# Interface edits in a minibinder against a Sulfolobaceae DNA helicase

The target is a DNA helicase from Sulfolobaceae, or possibly one domain of it: MDIGSISLSKNDVVRKCIGILGIRGSGKSNTAKILIEELVKERVPVTVIDPDGEYIDEISNFNGIVVNDFSKDPISLAIEHHKKMSTVDIDMSEWTEESFKFLAKYLEALWEISRFVGVDRTIVVEEAHEFIPQGKVTELSDAIVRIALRGRKRGLGLVIVSQRSAKVNKDALSESEIYFLHKVVHPADLKVYKEILPMKPKEVEEIVPKLKTGEALFYYNGEVKQIKIRKFEIPILTSLKQFETVQI

The starting design is a minibinder of 66 residues: MTEEEIRARIEELSEEIKKYGKSGDLVKLVDALIEFRDLANQLPDAPEYLEILLELAEEAKKERRK

A model of the two together, with the target as the first chain:
């Protein structure tokens, strides 16, 4: 899997929890898009929990399914998507109570079907502090945290994406085996980085706020590297194909 | 629903889980497993029912391999 200045194997990523942290404009979403692209190339289906619709074009580029009709049965859809190894964007941009109830049931159905259907799937949670906040428990947050804690035997991986790392559920975030730590500046977010990284606190304070767009501290297997993630781009031919995206 | 109604529905769901496990109707199986859990969590003895649910799910998994 080509990340840019580093490469990862399929086995480094599949069924694992991954943290992608950084402020808006740091390149965290580009890192998430690169991981999604590389997973889809490895025939690992992805489900994106997408609060702003930011991933719709990328998922359409992969011939994925965009879910924006929350009146449909979430259980039937989750089973169909998992069995067919479909890559899916759940467009949460309307931020309705119906969409949250749908998502909770969808994830519960993925959990149950993973017992019967041996498909590896990665769940990407964008704005994770909104779905798995520290100190608040909901039906939805429990469904996501369970994937972080126990998803490996079910073939379920989790990618946590947030600009507010201090507000994300610490049990879920601490289950990450890989971290992509982009620029943050707020003292509360820097404290989370200091807790994650095997670096001196002063080194974190000196390096992290100076990271450029698309740069990150990569932490895996006890080793820290400063890396550059390749830029995600949609090919012109693939962009034309997205007009054929099936709406559910 | 009363506790009595919940317990009666859980008995029905137990038989449905066995039935759908044998037939391989995954949509109905998953739907029944989720409903069982949601109802069991409303009972004061939820842990006992959740153990039964796990046993039913494992048996349904075995039936599908046949």
């Amino acid at each position: 899997m080509d990340i840019g200045s580093i490469s990862l194997s399929k086995n480094d990523v599949v069924r694992k929890c991954i943290g992608i942290l950084g402020i808006r404009g740091s390149g965290k979403s580009n890192t998430a898009k690169i991981l999604i692209e590389e997973l889809v190339k490895e025939r690992v289906p992805v489900t994106v929990i997408d609060p702003d619709g930011e991933y719709i074009d990328e998922i359409s580029n992969f011939n994925g399914i965009v879910v924006n009709d929350f009146s449909k049965d979430p259980i039937s859809l989750a089973i169909e998507h998992h069995k067919k190894m479909s890559t899916v964007d759940i467009d949460m941009s309307e931020w309705t109570e119906e969409s949250f109830k749908f998502l909770a049931k969808y994830l519960e159905a993925l959990w149950e079907i993973s017992r019967f259907v041996g498909v590896d799937r990665t769940i990407v949670v964008e704005e994770a502090h909104e779905f798995i906040p520290q100190g608040k428990v909901t039906e939805l947050s429990d469904a996501i945290v369970r994937i972080a804690l126990r998803g490996r035997k079910r073939g379920l991986g989790l990618v946590i994406v947030s600009q507010r790392s201090a507000k994300v559920n610490k049990d879920a975030l601490s289950e990450s085996e890989i971290y992509f730590l982009h620029k943050v500046v707020h003292p509360a977010d820097l404290k989370v980085y200091k807790e994650i990284l095997p670096m001196k606190p002063k080194e974190v304070e000196e390096i992290v706020p100076k990271l450029k767009t698309g740069e990150a501290l990569f932490y895996y297997n006890g080793e820290v590297k400063q890396i550059k993630i390749r830029k995600f781009e949609i090919p012109i031919l693939t962009s034309l194909k997205q007009f054929e995206t099936v709406q559910i | 629903m009363t506790e009595e109604e919940i317990r009666a529905r859980i008995e029905e769901l137990s038989e449905e889980i066995k039935k759908y496990g044998k037939s391989g109707d995954l949509v109905k199986l998953v739907d029944a497993l989720i409903e069982f859990r949601d109802l069991a969590n409303q009972l004061p003895d939820a842990p006992e029912y959740l153990e039964i649910l796990l046993e039913l799910a494992e048996e349904a998994k075995k039936e599908r391999r046949k």

The site is mostly helical. Binder helix 2 lies across a nonpolar patch formed by target I75, I79, A109, I113 and F116, while helix 3 meets target R115 and F116. Charged target residues border the patch, including D73, K105, E108, E112, E139, R146 and R154.

All structures and outcomes here come from computational prediction, and none is measured. Each mutant is compared with the reference, the best design up to that point.

## 1. L33H

L33H scores below the starting design. Binder L33, on helix 2, rests against target F116, and the mutant cannot be placed on the target with confidence. A rigid, polar ring may fit here less well than leucine, but there are no new contacts to confirm this.

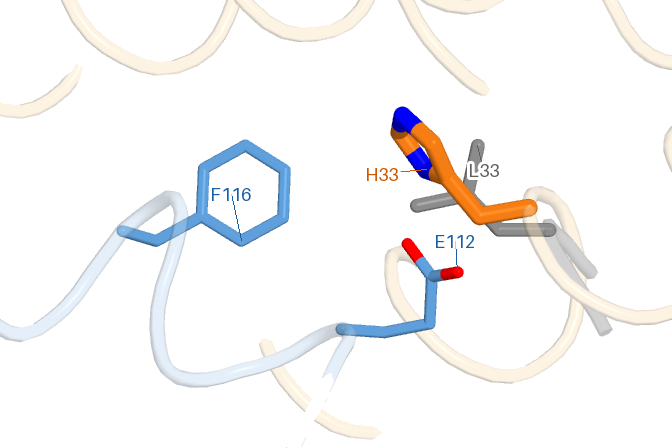
L33H beside target E112 and F116, with the old side chain in gray, the new one in orange and target residues in blue. Only one of the repeated predictions is pictured each time, with dashes for its possible hydrogen bonds; the description keeps to bonds found in a majority of the models.

## 2. R37H

R37H is predicted to weaken binding greatly. Binder R37 forms a salt bridge with target E112, despite lying near the positive target R146. No reliable binding geometry emerges for the mutant. Histidine is shorter and mostly uncharged, so it plausibly fails to reach across the interface as arginine does.

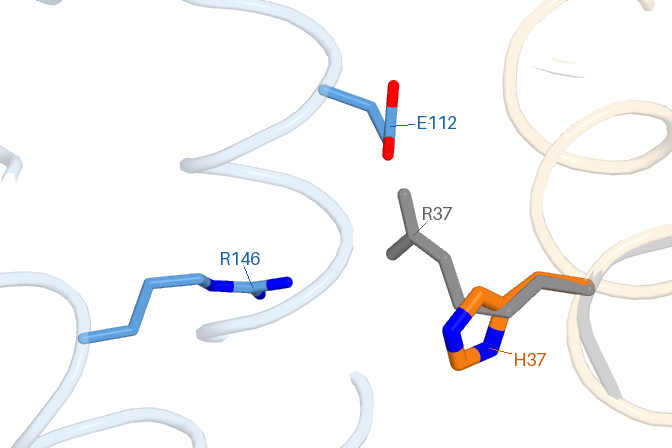
R37H, overlaid on the earlier design's pose, with target E112 and R146.

## 3. D31R

With D31R, predicted affinity increases sharply. Binder D31, on helix 2, touches target I75. Arginine keeps that contact and adds a salt bridge to target D73. The gain probably comes from replacing a negative charge with a long, positive side chain that can reach this acidic residue. The mutant becomes the reference.

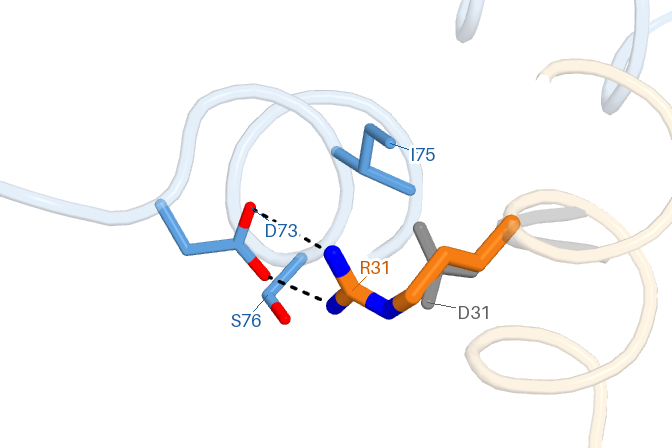
D31R with target D73, I75 and S76.

## 4. I34V and L54E

Together, I34V and L54E score above the reference. On helix 2, the smaller valine retains contact with target I75, E108 and A109 but not K105. On helix 3, L54 only grazes target R115, whereas glutamate forms salt bridges with R115 and R154. Elsewhere, binder R37 settles against target R146, while binder V30 and A60 lose target I75 and F116, respectively. Charge pairing is a likely contributor, although neither edit is tested alone. Both are carried forward.

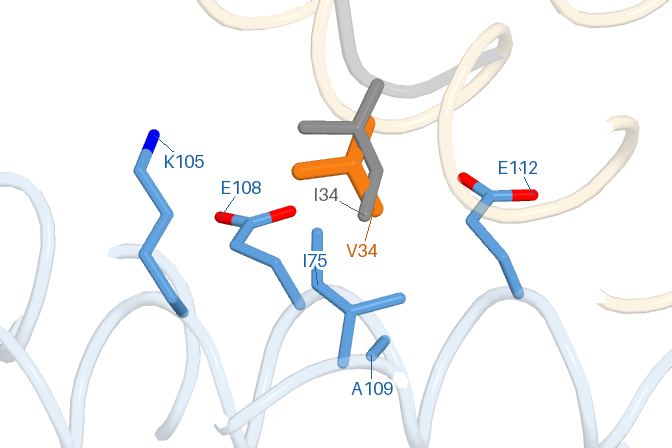
I34V with target I75, K105, E108, A109 and E112.

## 5. V30H and L33T

The combination of V30H and L33T is strongly disfavored by the calculation. Binder V30 sits in the middle of the nonpolar patch, where histidine gains target I75 but loses I113. Threonine at 33 keeps target F116 and gives up E112. The salt bridge from binder R31 to target D73 also disappears. Poorly fitting polar groups may shift helix 2, but the share of each edit is unknown.

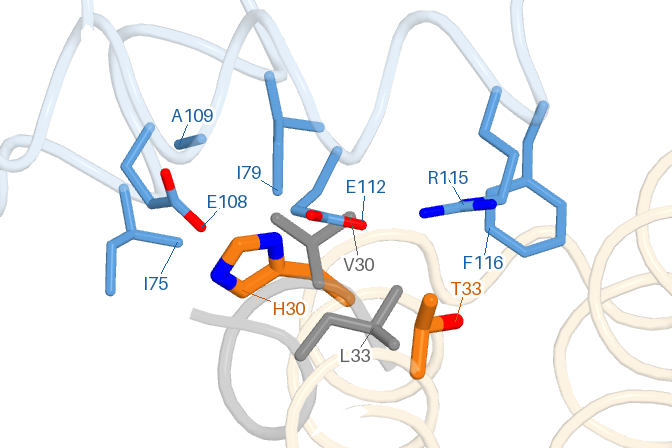
V30H and L33T with target I75, I79, E108, A109, E112, R115 and F116.

## 6. R65L

R65L leaves predicted affinity about the same. Neither side chain makes a lasting contact with the target from this helix 3 position, consistent with the neutral result. Binder R64 picks up target F116 without evident benefit, and the reference stands.

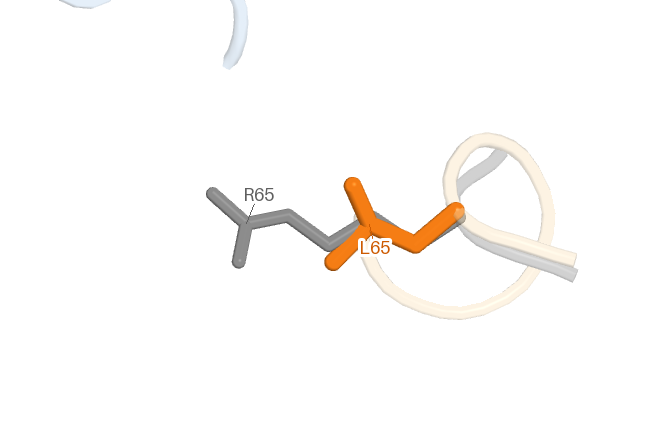
R65L, with no target residue close enough to be drawn.

## 7. R37Y

R37Y scores about level with the reference. Tyrosine gives up the salt bridge to target E112, but hydrogen bonds to target D142 and lies against R146 without charge repulsion. Binder E58 also loses its salt bridge to target R115. These changes may offset one another, and the contrast with histidine suggests that reach matters more than charge at 37. The edit is not kept.

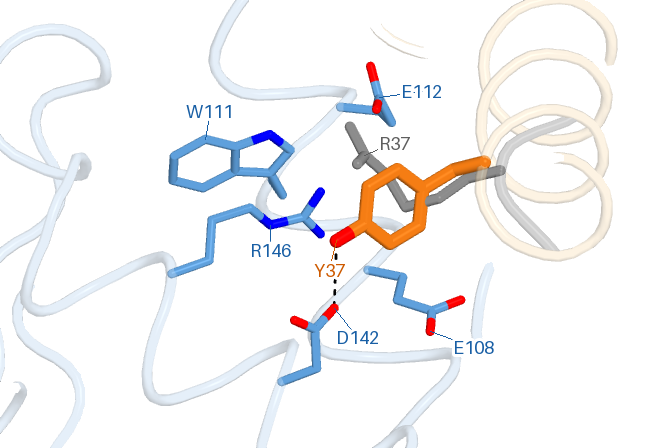
R37Y with target E108, W111, E112, D142 and R146.

## 8. D38S

D38S is predicted to strengthen binding. Binder D38, on helix 2, pairs with target K105 but also sits near the negative target E139. Serine only brushes both, and binder R64 gains contact with target F116. Relief of the repulsion appears to outweigh the lost salt bridge. This mutant is the new reference.

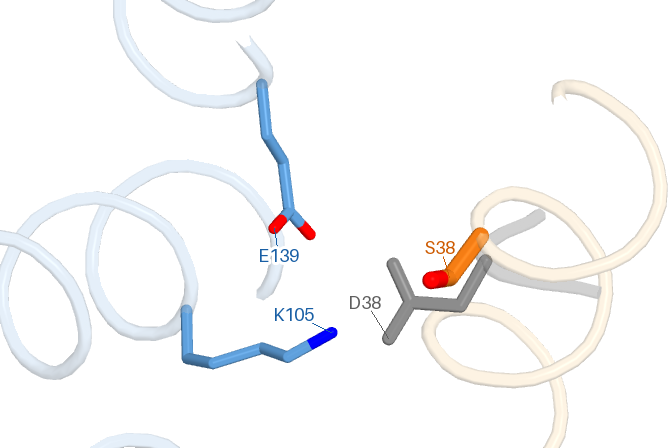
D38S with target K105 and E139.

## 9. V30M

Predicted binding is essentially unchanged by V30M. Methionine keeps target I79, E112 and I113, and trades I75 and A109 for F116. The patch seems to accommodate a longer nonpolar side chain without rewarding it, so valine stays.

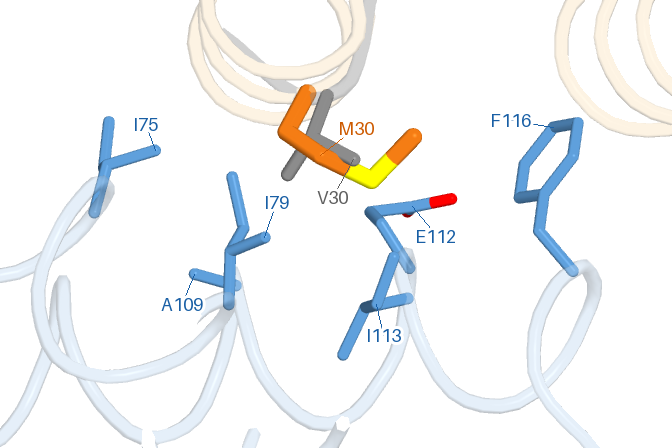
V30M with target I75, I79, A109, E112, I113 and F116.

## 10. E58F

E58F is neither favored nor disfavored by the calculation. The salt bridge from binder E58 to target R115 is lost, and phenylalanine finds no stable partner. Binder K61 now touches R115, which also remains paired with binder E54, so the lost bridge may be redundant. The reference is unchanged.

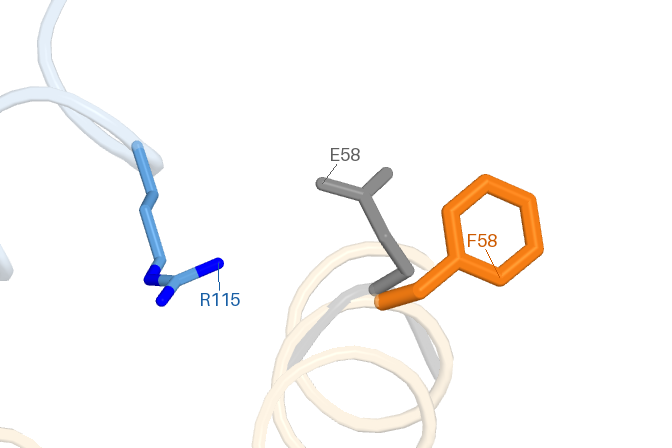
E58F with target R115.

## 11. L33H and A57Y

Predicted binding is far weaker with L33H and A57Y. Histidine keeps target E112 but loses F116. On helix 3, where alanine touches target R115, tyrosine contacts both R115 and F116 and hydrogen bonds to the R115 backbone. However, binder R37 loses its salt bridge to target E108, and binder E54 its bridge to target R154. L33H is already disfavored alone in the starting design, so the effect of tyrosine remains uncertain.

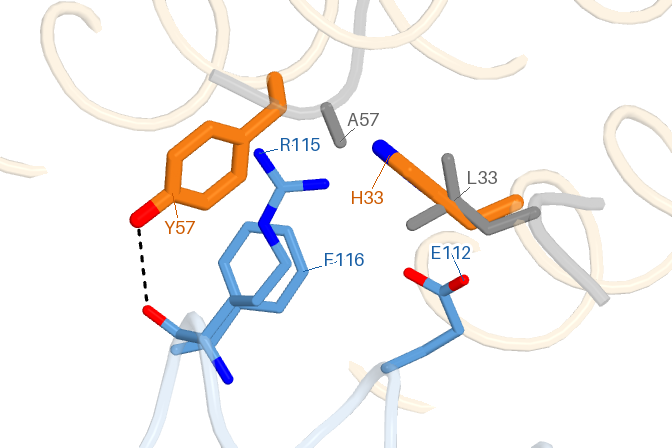
A57Y and L33H with target E112, R115 and F116.

## 12. R64N

R64N makes no appreciable difference to predicted affinity. Binder R64, on helix 3, leans against target F116, which the shorter asparagine scarcely reaches. This contact appears dispensable, perhaps because other binder residues already surround the ring. The edit is not retained.

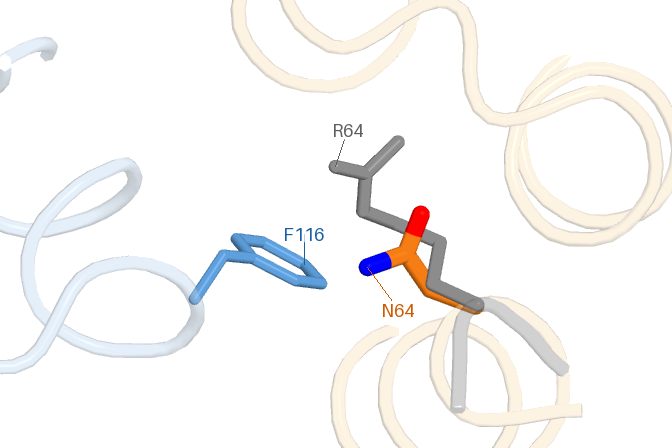
R64N with target F116.

## 13. L33Q and S38A

The mutant carrying L33Q and S38A scores about the same as the reference. Glutamine preserves the contacts of leucine with target E112 and F116, and alanine, like serine, only skims target K105. Unless the effects cancel, position 33 tolerates a flexible polar side chain and position 38 needs no hydroxyl. Neither edit is carried forward.

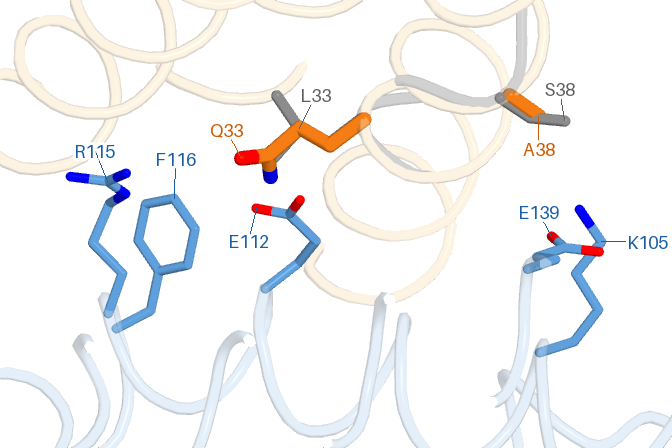
L33Q and S38A with target K105, E112, R115, F116 and E139.

## 14. L33F and A57E

Predicted affinity decreases with L33F and A57E. Phenylalanine still contacts target E112 and F116. Glutamate at 57 forms salt bridges with target R115 and R154, but lies near the negative target E112, and binder E54 loses its own bridge to R154. Repulsion, competition for R154 or the bulk of the ring could each be responsible.

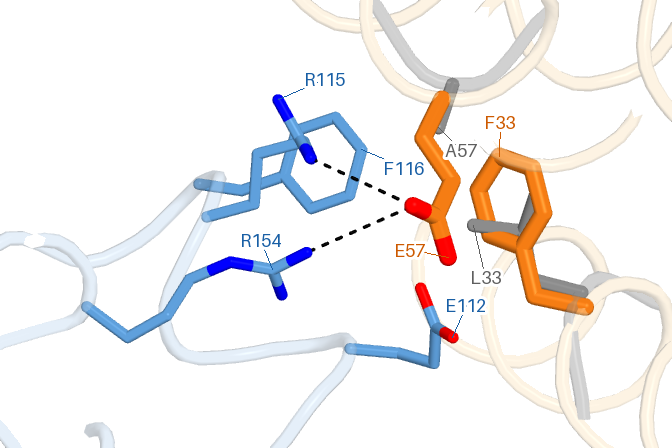
A57E and L33F with target E112, R115, F116 and R154.

## 15. R31L

R31L is predicted to weaken binding. Leucine maintains the contact with target I75 but cannot form the salt bridge to target D73. Taken with D31R, this suggests that arginine contributes through its charge as well as its nonpolar stem. R31 is retained.

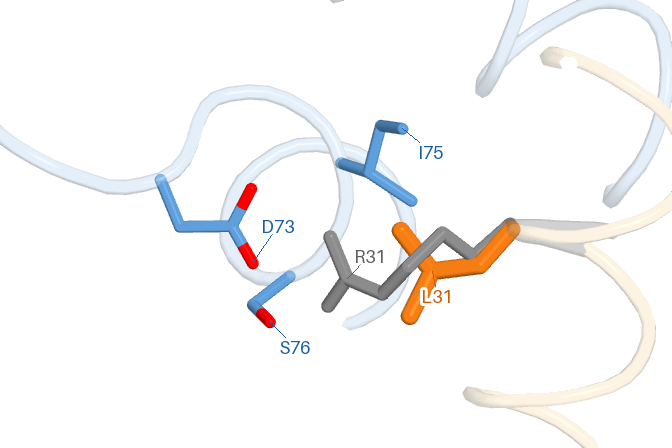
R31L with target D73, I75 and S76.

## Final design and interface preferences

The best design is mutant 8, which carries D31R, I34V, D38S and L54E: MTEEEIRARIEELSEEIKKYGKSGDLVKLVRALVEFRSLANQLPDAPEYLEILEELAEEAKKERRK

It scores far above the starting design, and its interface is modelled with confidence.

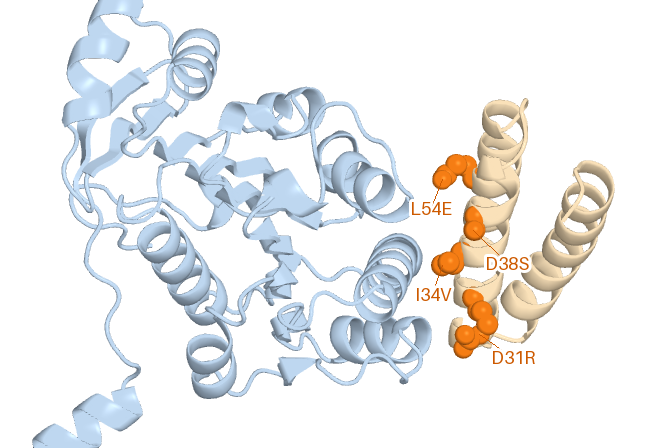
The final complex, with the target in pale blue, the binder in pale orange and side chains that differ from the start as orange spheres.

The predictions favor a largely nonpolar face on helix 2. Binder L26, V27, L29, V30, L33 and V34 cover the target patch from I75 to F116. Valine and methionine serve about equally at 30. Position 33 appears to suit a flexible side chain of medium size, such as leucine or glutamine. Histidine is disfavored there, while threonine and phenylalanine at 33, and histidine at 30, occur only in disfavored pairs.

Around this core, the predictions favor matching the local charge: arginine at binder position 31 for target D73, and a small neutral residue at 38, between target K105 and E139. Glutamate at 54, favored together with V34, pairs with target R115 and R154. Position 37 seems to need a long side chain with a polar tip, either arginine or tyrosine. Binder positions 58, 64 and 65 tolerate the edits tried, whereas neither pair that enlarges A57 is favored.

The predictions argue against histidine at 33 or 37 and against aspartate at 31 or 38. They also counsel against judging a salt bridge in isolation, since a nearby like charge or a displaced neighbor may cancel its benefit.